# Side chains at the interface of a minibinder and a DUF6306 protein

The target is a DUF6306 domain-containing protein from Skermanella, or possibly one domain of it. Its site is mostly helical, mixing nonpolar patches with charged and polar side chains.

Target sequence: MSELETASCASPPCLAAEIDPAYSKAPIADPIADDELARRLNVMLEVGRASAKALTALVAEFEPPEATDLLMSVQRNQARFCGVLTRVVTQLGETPSHATSGLHDEVLGLDALGERLALLNGGMAWVVGQFDDTLPRVASDELCGVLADLRETHRVDLKDCETLLDWFSQRG

Starting 65-residue minibinder: MRGASSEAIAAFLRANIEFWAKIGNEDEAEEAARLFERFEELRAAGLEEEMRELAREILRILARR

The predicted pose of the binder on its target:
Amino acid sequence: MSELETASCASPPCLAAEIDPAYSKAPIADPIADDELARRLNVMLEVGRASAKALTALVAEFEPPEATDLLMSVQRNQARFCGVLTRVVTQLGETPSHATSGLHDEVLGLDALGERLALLNGGMAWVVGQFDDTLPRVASDELCGVLADLRETHRVDLKDCETLLDWFSQRG
Amino acid sequence: MRGASSEAIAAFLRANIEFWAKIGNEDEAEEAARLFERFEELRAAGLEEEMRELAREILRILARR
């Protein structure tokens, strides 16, 4: 029985010592090409840019102090996300997108703050889903770690923003 | 912005100005940077209401298309 199946079922760094040395360097079954990875990261970058712009506008208009601190934190995380993706796309030999996803215009077109927040939460959830689909195909351990950290930041922020949205939904 | 300390607001504005200068809103970021100098004057003078209103204006400029 090949050790490849064991490695694919668990995080590669965690299992390196347990894997047969001949199979400890087994390639990922379907590695993503650099140009396809960059293409996916650019779409996520466009969404992150839209989120950061929309959050900048929302922070300017927000009243409750607990929500303001959270939204400022989430906005900074979206901005950092954009910076990291820009750097990674460049390192892959591709051109970072300067476009902004239509999510920005959609959020600003909604009147109610709760609707705006729900749409922004949808964008963050979409990014998490893209990382869930993409990370298993990333061969570089260093790059995989960078992208997984971005996914975790999105998961944490999404949870906090979903809690905030539930609070606003109870109040109208 | 009412609940955030003036230090937190200043850090947020600076980070946004730097971010937008890099990502493509260079004209807006330059305009915001000029207003940020005025923001810091108001903050140093303890003029909280004026400071916070200017912060909102800076953010609106950065959020323009």
């Amino acid at each position: 029985m090949s050790e490849l199946e064991t490695a694919s079922c668990a995080s590669p760094p965690c299992l390196a010592a347990e894997i047969d040395p001949a199979y400890s360097k087994a390639p990922i079954a379907d590695p993503i090409a650099d140009d396809e990875l960059a293409r996916r990261l650019n779409v996520m970058l466009e969404v992150g840019r839209a989120s950061a712009k929309a959050l900048t506008a929302l922070v300017a208009e927000f009243e409750p102090p607990e929500a303001t601190d959270l939204l400022m934190s989430v906005q900074r995380n979206q901005a950092r996300f954009c910076g990291v993706l820009t750097r990674v796309v460049t390192q892959l030999g591709e051109t970072p997108s300067h476009a902004t996803s239509g999510l920005h215009d959609e959020v600003l077109g909604l009147d109610a703050l709760g609707e705006r927040l729900a749409l922004l939460n949808g964008g963050m959830a979409w990014v998490v889903g893209q990382f869930d689909d993409t990370l298993p195909r990333v061969a570089s351990d260093e790059l995989c770690g960078v992208l997984a950290d971005l996914r975790e930041t999105h998961r944490v922020d999404l949870k906090d923003c979903e809690t905030l949205l539930d609070w606003f939904s109870q109040r109208g | 912005m009412r609940g955030a300390s003036s230090e937190a607001i200043a850090a947020f504005l600076r980070a946004n100005i730097e971010f937008w200068a890099k990502i493509g809103n260079e004209d807006e970021a330059e305009e915001a940077a000029r207003l940020f100098e005025r923001f810091e004057e108001l903050r140093a003078a303890g003029l909280e209401e004026e400071m916070r209103e200017l912060a909102r204006e800076i953010l609106r400029i950065l959020a323009r298309r």

Every structure and binding outcome here is predicted by computation, not measured. The starting design, which has no reliably modelled position on the target, is the first running best. All substitutions are in the binder, and each variant is built on and compared with the running best.

## 1. Phe12Tyr

How does predicted affinity change with Phe12Tyr?

It falls. The substitution adds a hydroxyl to an aromatic ring in helix 1. Neither design docks convincingly, so contacts cannot explain the decline. Phe12 stays.

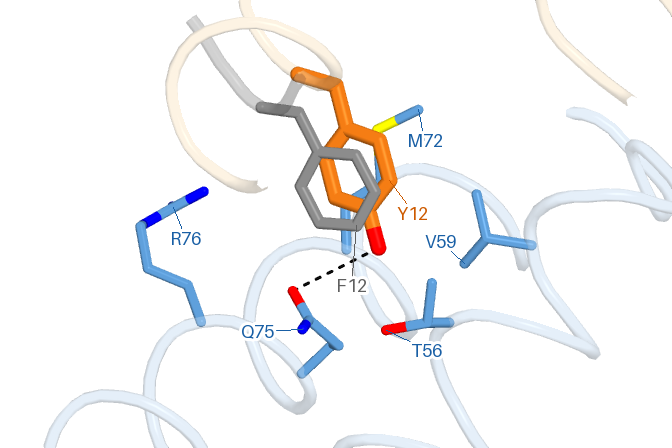
Phe12Tyr near target Val59, Met72, Gln75 and Arg76, with the old side chain gray, the new one orange and target residues blue. Only one of the repeated predictions is pictured each time, with dashes for its possible hydrogen bonds; the discussion ignores those that don't recur across predictions.

## 2. Asn16Asp/Asn25Glu

Might the Asn16Asp/Asn25Glu variant be expected to bind more poorly?

No; it should bind far better, and it becomes the running best. The binder now has a defined position, with its helix 1 Asp16 hydrogen-bonding to target Gln75 and forming a salt bridge with target Arg76. Binder Glu25, in a loop, makes no consistent contact. Charge pairing plausibly helps, but neither substitution is tested alone.

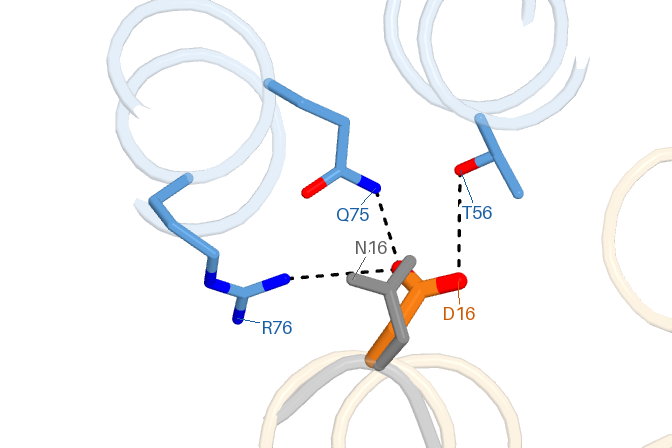
Asn16Asp with target Thr56, Gln75 and Arg76.

## 3. Phe19Leu

Is Phe19Leu a predicted upgrade over the running best for binding?

No, it's a large downgrade. Binder Phe19, in helix 1, rests against target Ala79 and Cys82. With leucine, the binder can no longer be placed reliably, so nonpolar character alone seems insufficient here.

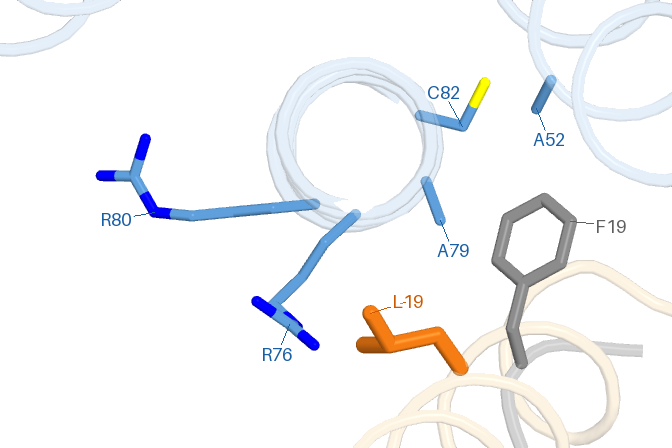
Phe19Leu with target Ala79, Arg80 and Cys82.

## 4. Phe19Glu

Is modelled complex formation favoured or disfavoured by Phe19Glu?

Strongly favoured, and Glu19 is carried forward. It keeps the contact with target Ala79 but gives up Cys82. Binder Glu25 now meets target Lys53 and binder Arg65 settles against target His104 and Asp105, while binder Trp20 leaves target Arg49. An acid may suit the neighbourhood of target Arg76 and Arg80 better than either nonpolar side chain.

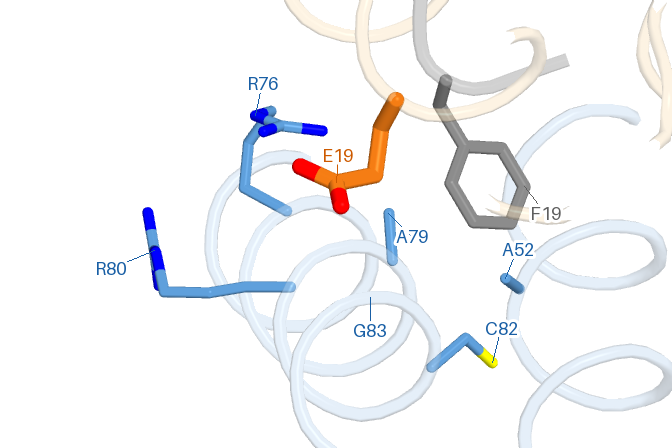
Phe19Glu with target Arg76, Ala79, Arg80 and Cys82.

## 5. Phe12Val

Does the Phe12Val variant lose predicted affinity?

Yes, a great deal. Binder Phe12 nestles among target Val59, Met72, Gln75 and Arg76, whereas valine leaves no dependable binding arrangement. Its short, branched side chain probably cannot cover the same surface.

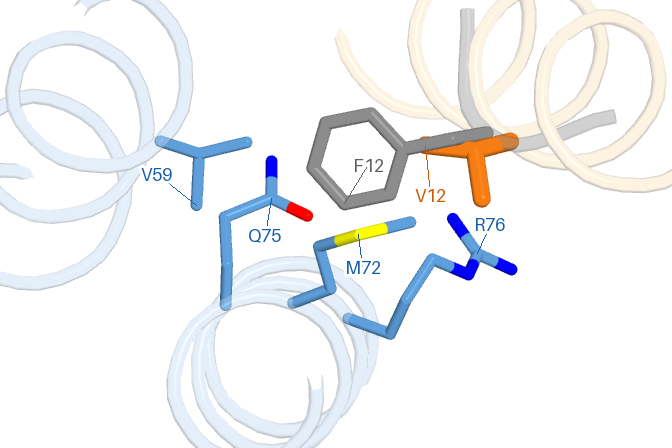
Phe12Val with target Val59, Met72, Gln75 and Arg76.

## 6. Ala4Glu/Arg65Val

What happens to predicted affinity with Ala4Glu/Arg65Val?

It holds about steady, and the running best stands. Both positions lie in terminal loops. Binder Glu4 loses alanine's contact with target Met72. Binder Val65 still touches target Thr100 and His104, but lacks arginine's hydrogen bonds to Lys53 and Thr100 and its salt bridge to Asp105. Binder Met1, Trp20 and Ala63 also shed contacts, so the contacts do not explain the even result.

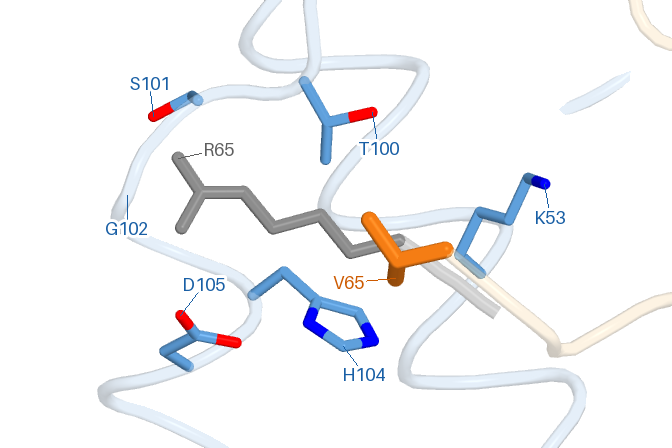
Arg65Val with target Lys53, Thr100, His104 and Asp105.

## 7. Leu62Ile

Might the Leu62Ile variant be expected to bind more poorly?

Yes, much poorer binding is expected. Binder Leu62, in helix 3, only grazes target Lys53 and Thr56. Isoleucine makes no lasting contact, and the binder docks differently. Such light contact hardly explains the loss; branching nearer the backbone may disturb the helix or its packing.

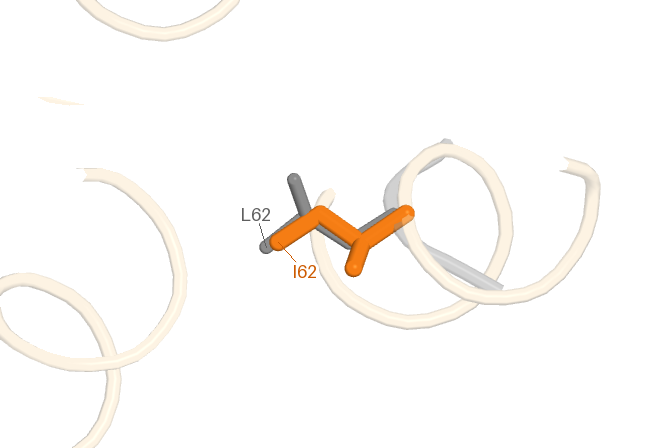
Leu62Ile, with the old binder superimposed on the new placement.

## 8. Arg65His

Is Arg65His an upgrade in predicted binding?

No, it's a steep downgrade. Binder His65 touches only target Lys53, abandoning arginine's hold on Thr100, His104 and Asp105. Binder Ala63 also loses its backbone hydrogen bond to target His104. The valine variant lacks that bond and the salt bridge too, so leaving target Thr100 and His104 is the likelier cause.

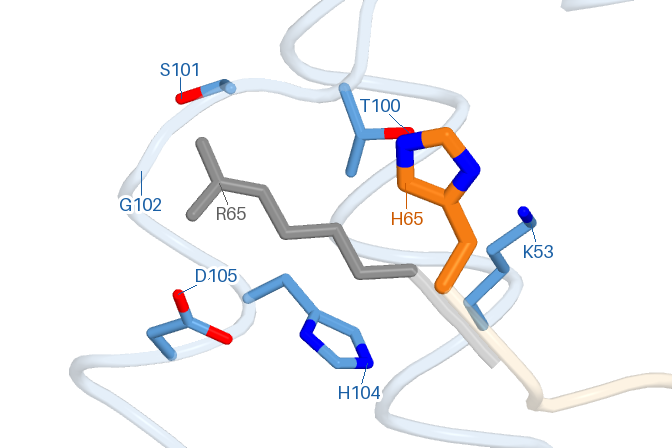
Arg65His with target Lys53, Thr100, His104 and Asp105.

## 9. Leu59Asn

Does Leu59Asn favour or disfavour modelled complex formation?

It strongly disfavours it. Binder Leu59, in helix 3, lies across target Thr56, Val59 and Ala60. Asparagine finds no stable partner, and the binder repositions. This largely nonpolar patch probably offers an amide little in return for the water it must shed.

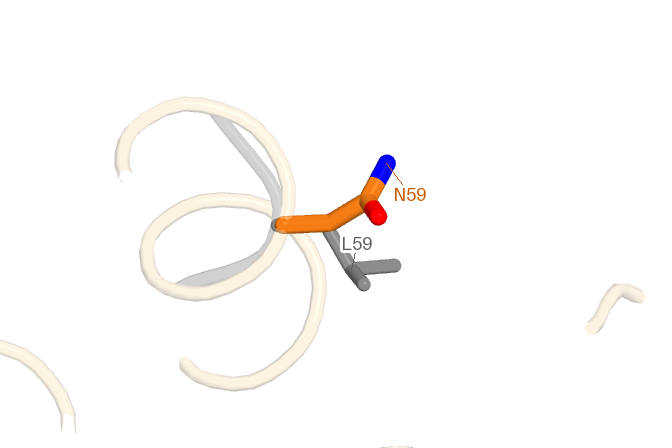
Leu59Asn, with the old binder overlaid on the new placement.

## 10. Phe12Tyr/Ala63Arg

Does the Phe12Tyr/Ala63Arg variant lose affinity?

Yes, a large loss is predicted. Binder Ala63, in helix 3, fits against target Thr56 and Ala57 while its backbone bonds to His104. The variant sits differently, losing these contacts and those of binder Phe12, and neither new residue engages the target consistently. Added bulk or polarity at either position could be responsible.

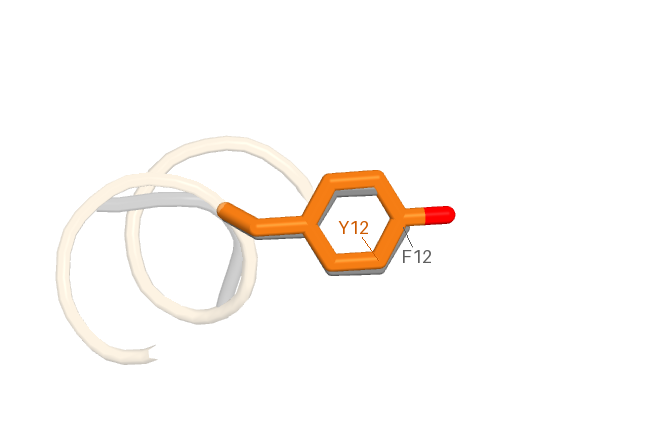
Phe12Tyr, with the old binder aligned to the new placement.

## 11. Ala15Gly/Arg65Asn

How does predicted affinity respond to Ala15Gly/Arg65Asn?

It falls sharply, and no trustworthy complex emerges. In the running best, Ala15 in helix 1 just brushes target Arg76, while binder Arg65 engages target Lys53, Thr100, His104 and Asp105. Glycine may loosen the helix and asparagine has less reach, but their effects cannot be separated here.

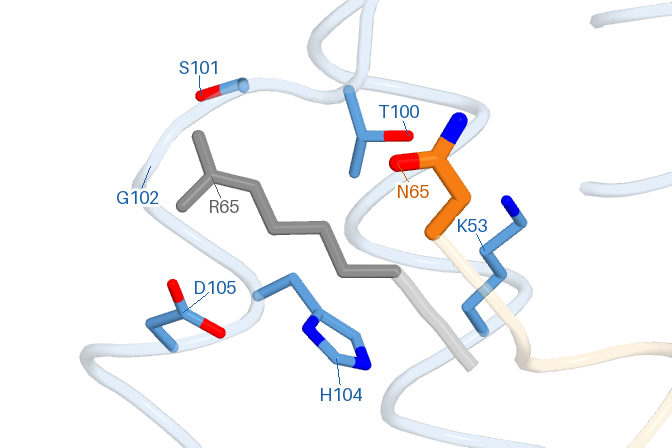
Arg65Asn with target Lys53, Thr100, His104 and Asp105.

## 12. Glu25Asn/Ala63Arg

Might Glu25Asn/Ala63Arg be expected to weaken binding?

Yes, far weaker binding is expected, and the binder's placement becomes uncertain. In the running best, Glu25 forms salt bridges with target Arg49 and Lys53, which neutral asparagine cannot do. Arginine may also crowd target Thr56 and Ala57, where binder Ala63 fits. Either change could account for the decline.

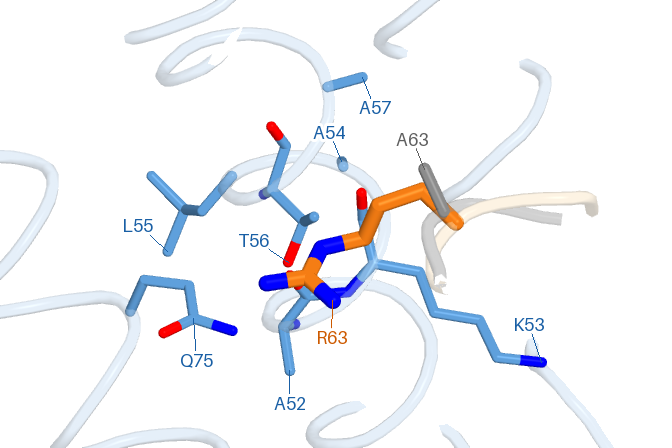
Ala63Arg near target Lys53, Thr56 and Ala57, with the variant superimposed on the earlier design's placement.

## 13. Asp16Ser

Is Asp16Ser a predicted upgrade over the running best?

Yes, it's an upgrade, and Ser16 is carried forward. By this stage binder Asp16 hydrogen-bonds to target Gln75 without its earlier salt bridge. Serine bonds to both Gln75 and Arg76, and the backbone of binder Ala15 gains a bond to target Arg76, although binder Met1 loses one to target Val59. The small hydroxyl may fit this polar spot more comfortably.

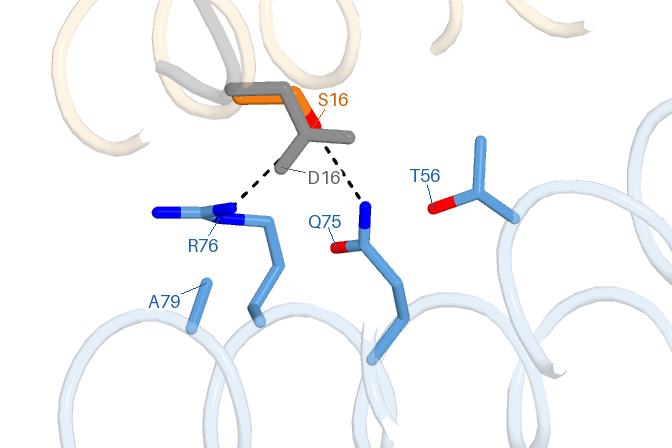
Asp16Ser with target Thr56, Gln75, Arg76 and Ala79.

## 14. Glu19Asp/Lys22Arg

Is complex formation favoured or disfavoured by Glu19Asp/Lys22Arg?

Neither; it is predicted to change little, and the running best stands. Binder Asp19 keeps touching target Ala79 and trades glutamate's contact with Arg80 for a salt bridge to Arg76. Binder position 22, in helix 1, skims target Thr86 either way. Binder Arg2 gains a salt bridge to target Glu63, while binder Arg56 leaves target Ala60. These exchanges may roughly cancel.

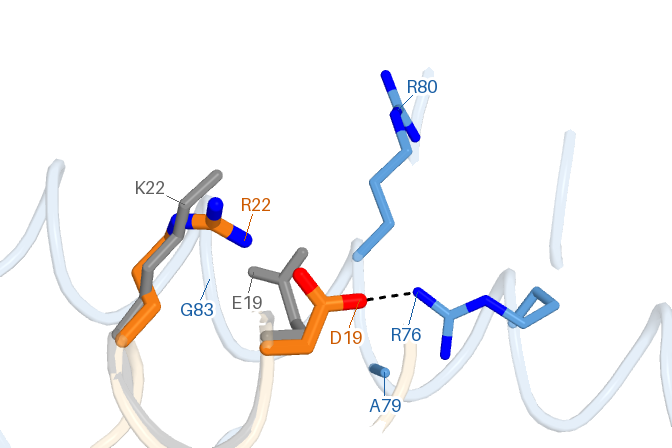
Glu19Asp/Lys22Arg with target Arg76, Ala79, Arg80 and Gly83.

## 15. Arg2Glu/Ala15Gly

Does the Arg2Glu/Ala15Gly variant lose predicted affinity?

No, it is roughly preserved, though the variant is not adopted. Binder loop positions 1 and 2 lose their backbone hydrogen bonds to target Glu63, and binder Arg56 parts from target Ala60. Binder Gly15 keeps the backbone bond to target Arg76 without alanine's packing. The lost contacts appear dispensable here.

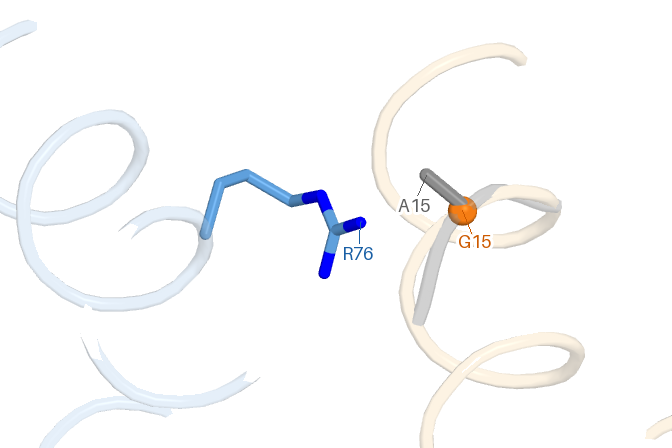
Ala15Gly with target Arg76.

## 16. Arg2Asp/Trp20Thr

What change in predicted affinity results from Arg2Asp/Trp20Thr?

It falls steeply, leaving no well-defined complex. Binder Trp20, in helix 1, lies against target Ala52 and Lys53, a surface threonine is probably too small to cover. Binder Arg2 bonds to target Glu63 through its backbone, but the previous variant tolerates an acid there. That points toward Trp20Thr without isolating it.

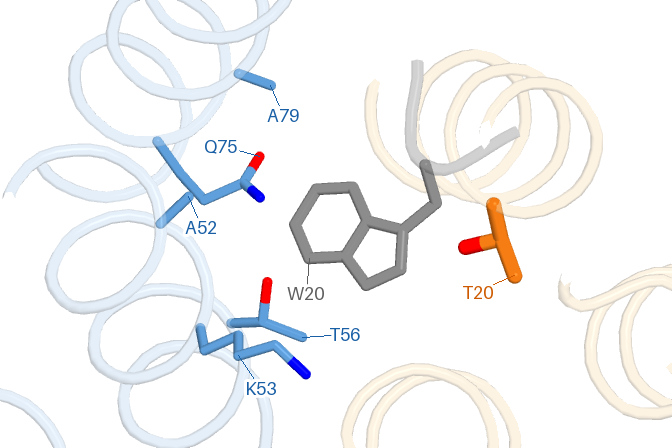
Trp20Thr with target Ala52, Lys53 and Thr56.

## 17. Arg65Asn

Might Arg65Asn alone be expected to give poorer binding?

No; binding should be similar, and Arg65 stays. Binder Asn65 still touches target Thr100 and His104, and replaces the salt bridge to Asp105 with a hydrogen bond. Its bonds to target Lys53 and Thr100 disappear, as do those from binder Met1 and Arg2 to target Glu63. The fall in variant 11 may therefore reflect the pairing with Gly15, or the absence of Ser16.

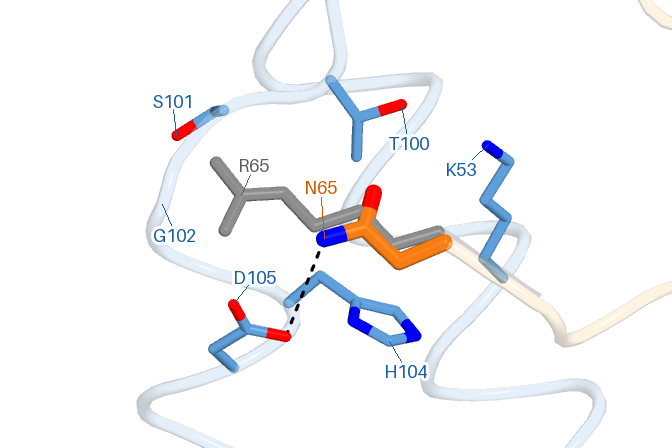
Arg65Asn beside target Lys53, Thr100, His104 and Asp105.

## The overall best design

Variant 13 ranks best, with far better predicted binding than the start, from which it differs by Asn16Ser/Phe19Glu/Asn25Glu.

Final sequence: MRGASSEAIAAFLRASIEEWAKIGEEDEAEEAARLFERFEELRAAGLEEEMRELAREILRILARR

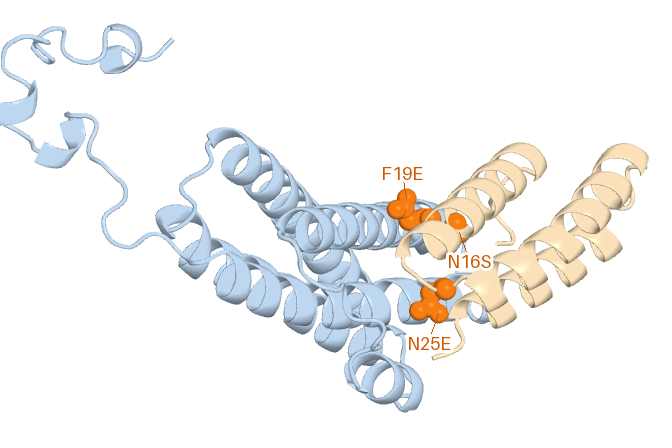
The final complex, with the target pale blue, the binder pale orange and side chains that differ from the start as orange spheres.

## What this target wants from a binder

The predictions favour nonpolar packing from binder helices 1 and 3: phenylalanine at 12 against target Val59 and Met72, and leucine at 59 across target Thr56, Val59 and Ala60. A large aromatic at binder position 20 and a small residue at 63 also seem preferred, though that evidence comes from paired substitutions.

Around this core, they favour serine at binder position 16 for target Gln75 and Arg76, an acid at 19 near target Arg76 and Arg80, and probably glutamate at 25 for target Arg49 and Lys53. Binder position 65 appears to accept side chains that stay against target Thr100 and His104.

The predictions argue against valine or tyrosine at binder position 12, leucine at 19, asparagine at 59 and histidine at 65. They also disfavour isoleucine at 62, where even a conservative swap at a lightly contacting position changes the modelled complex.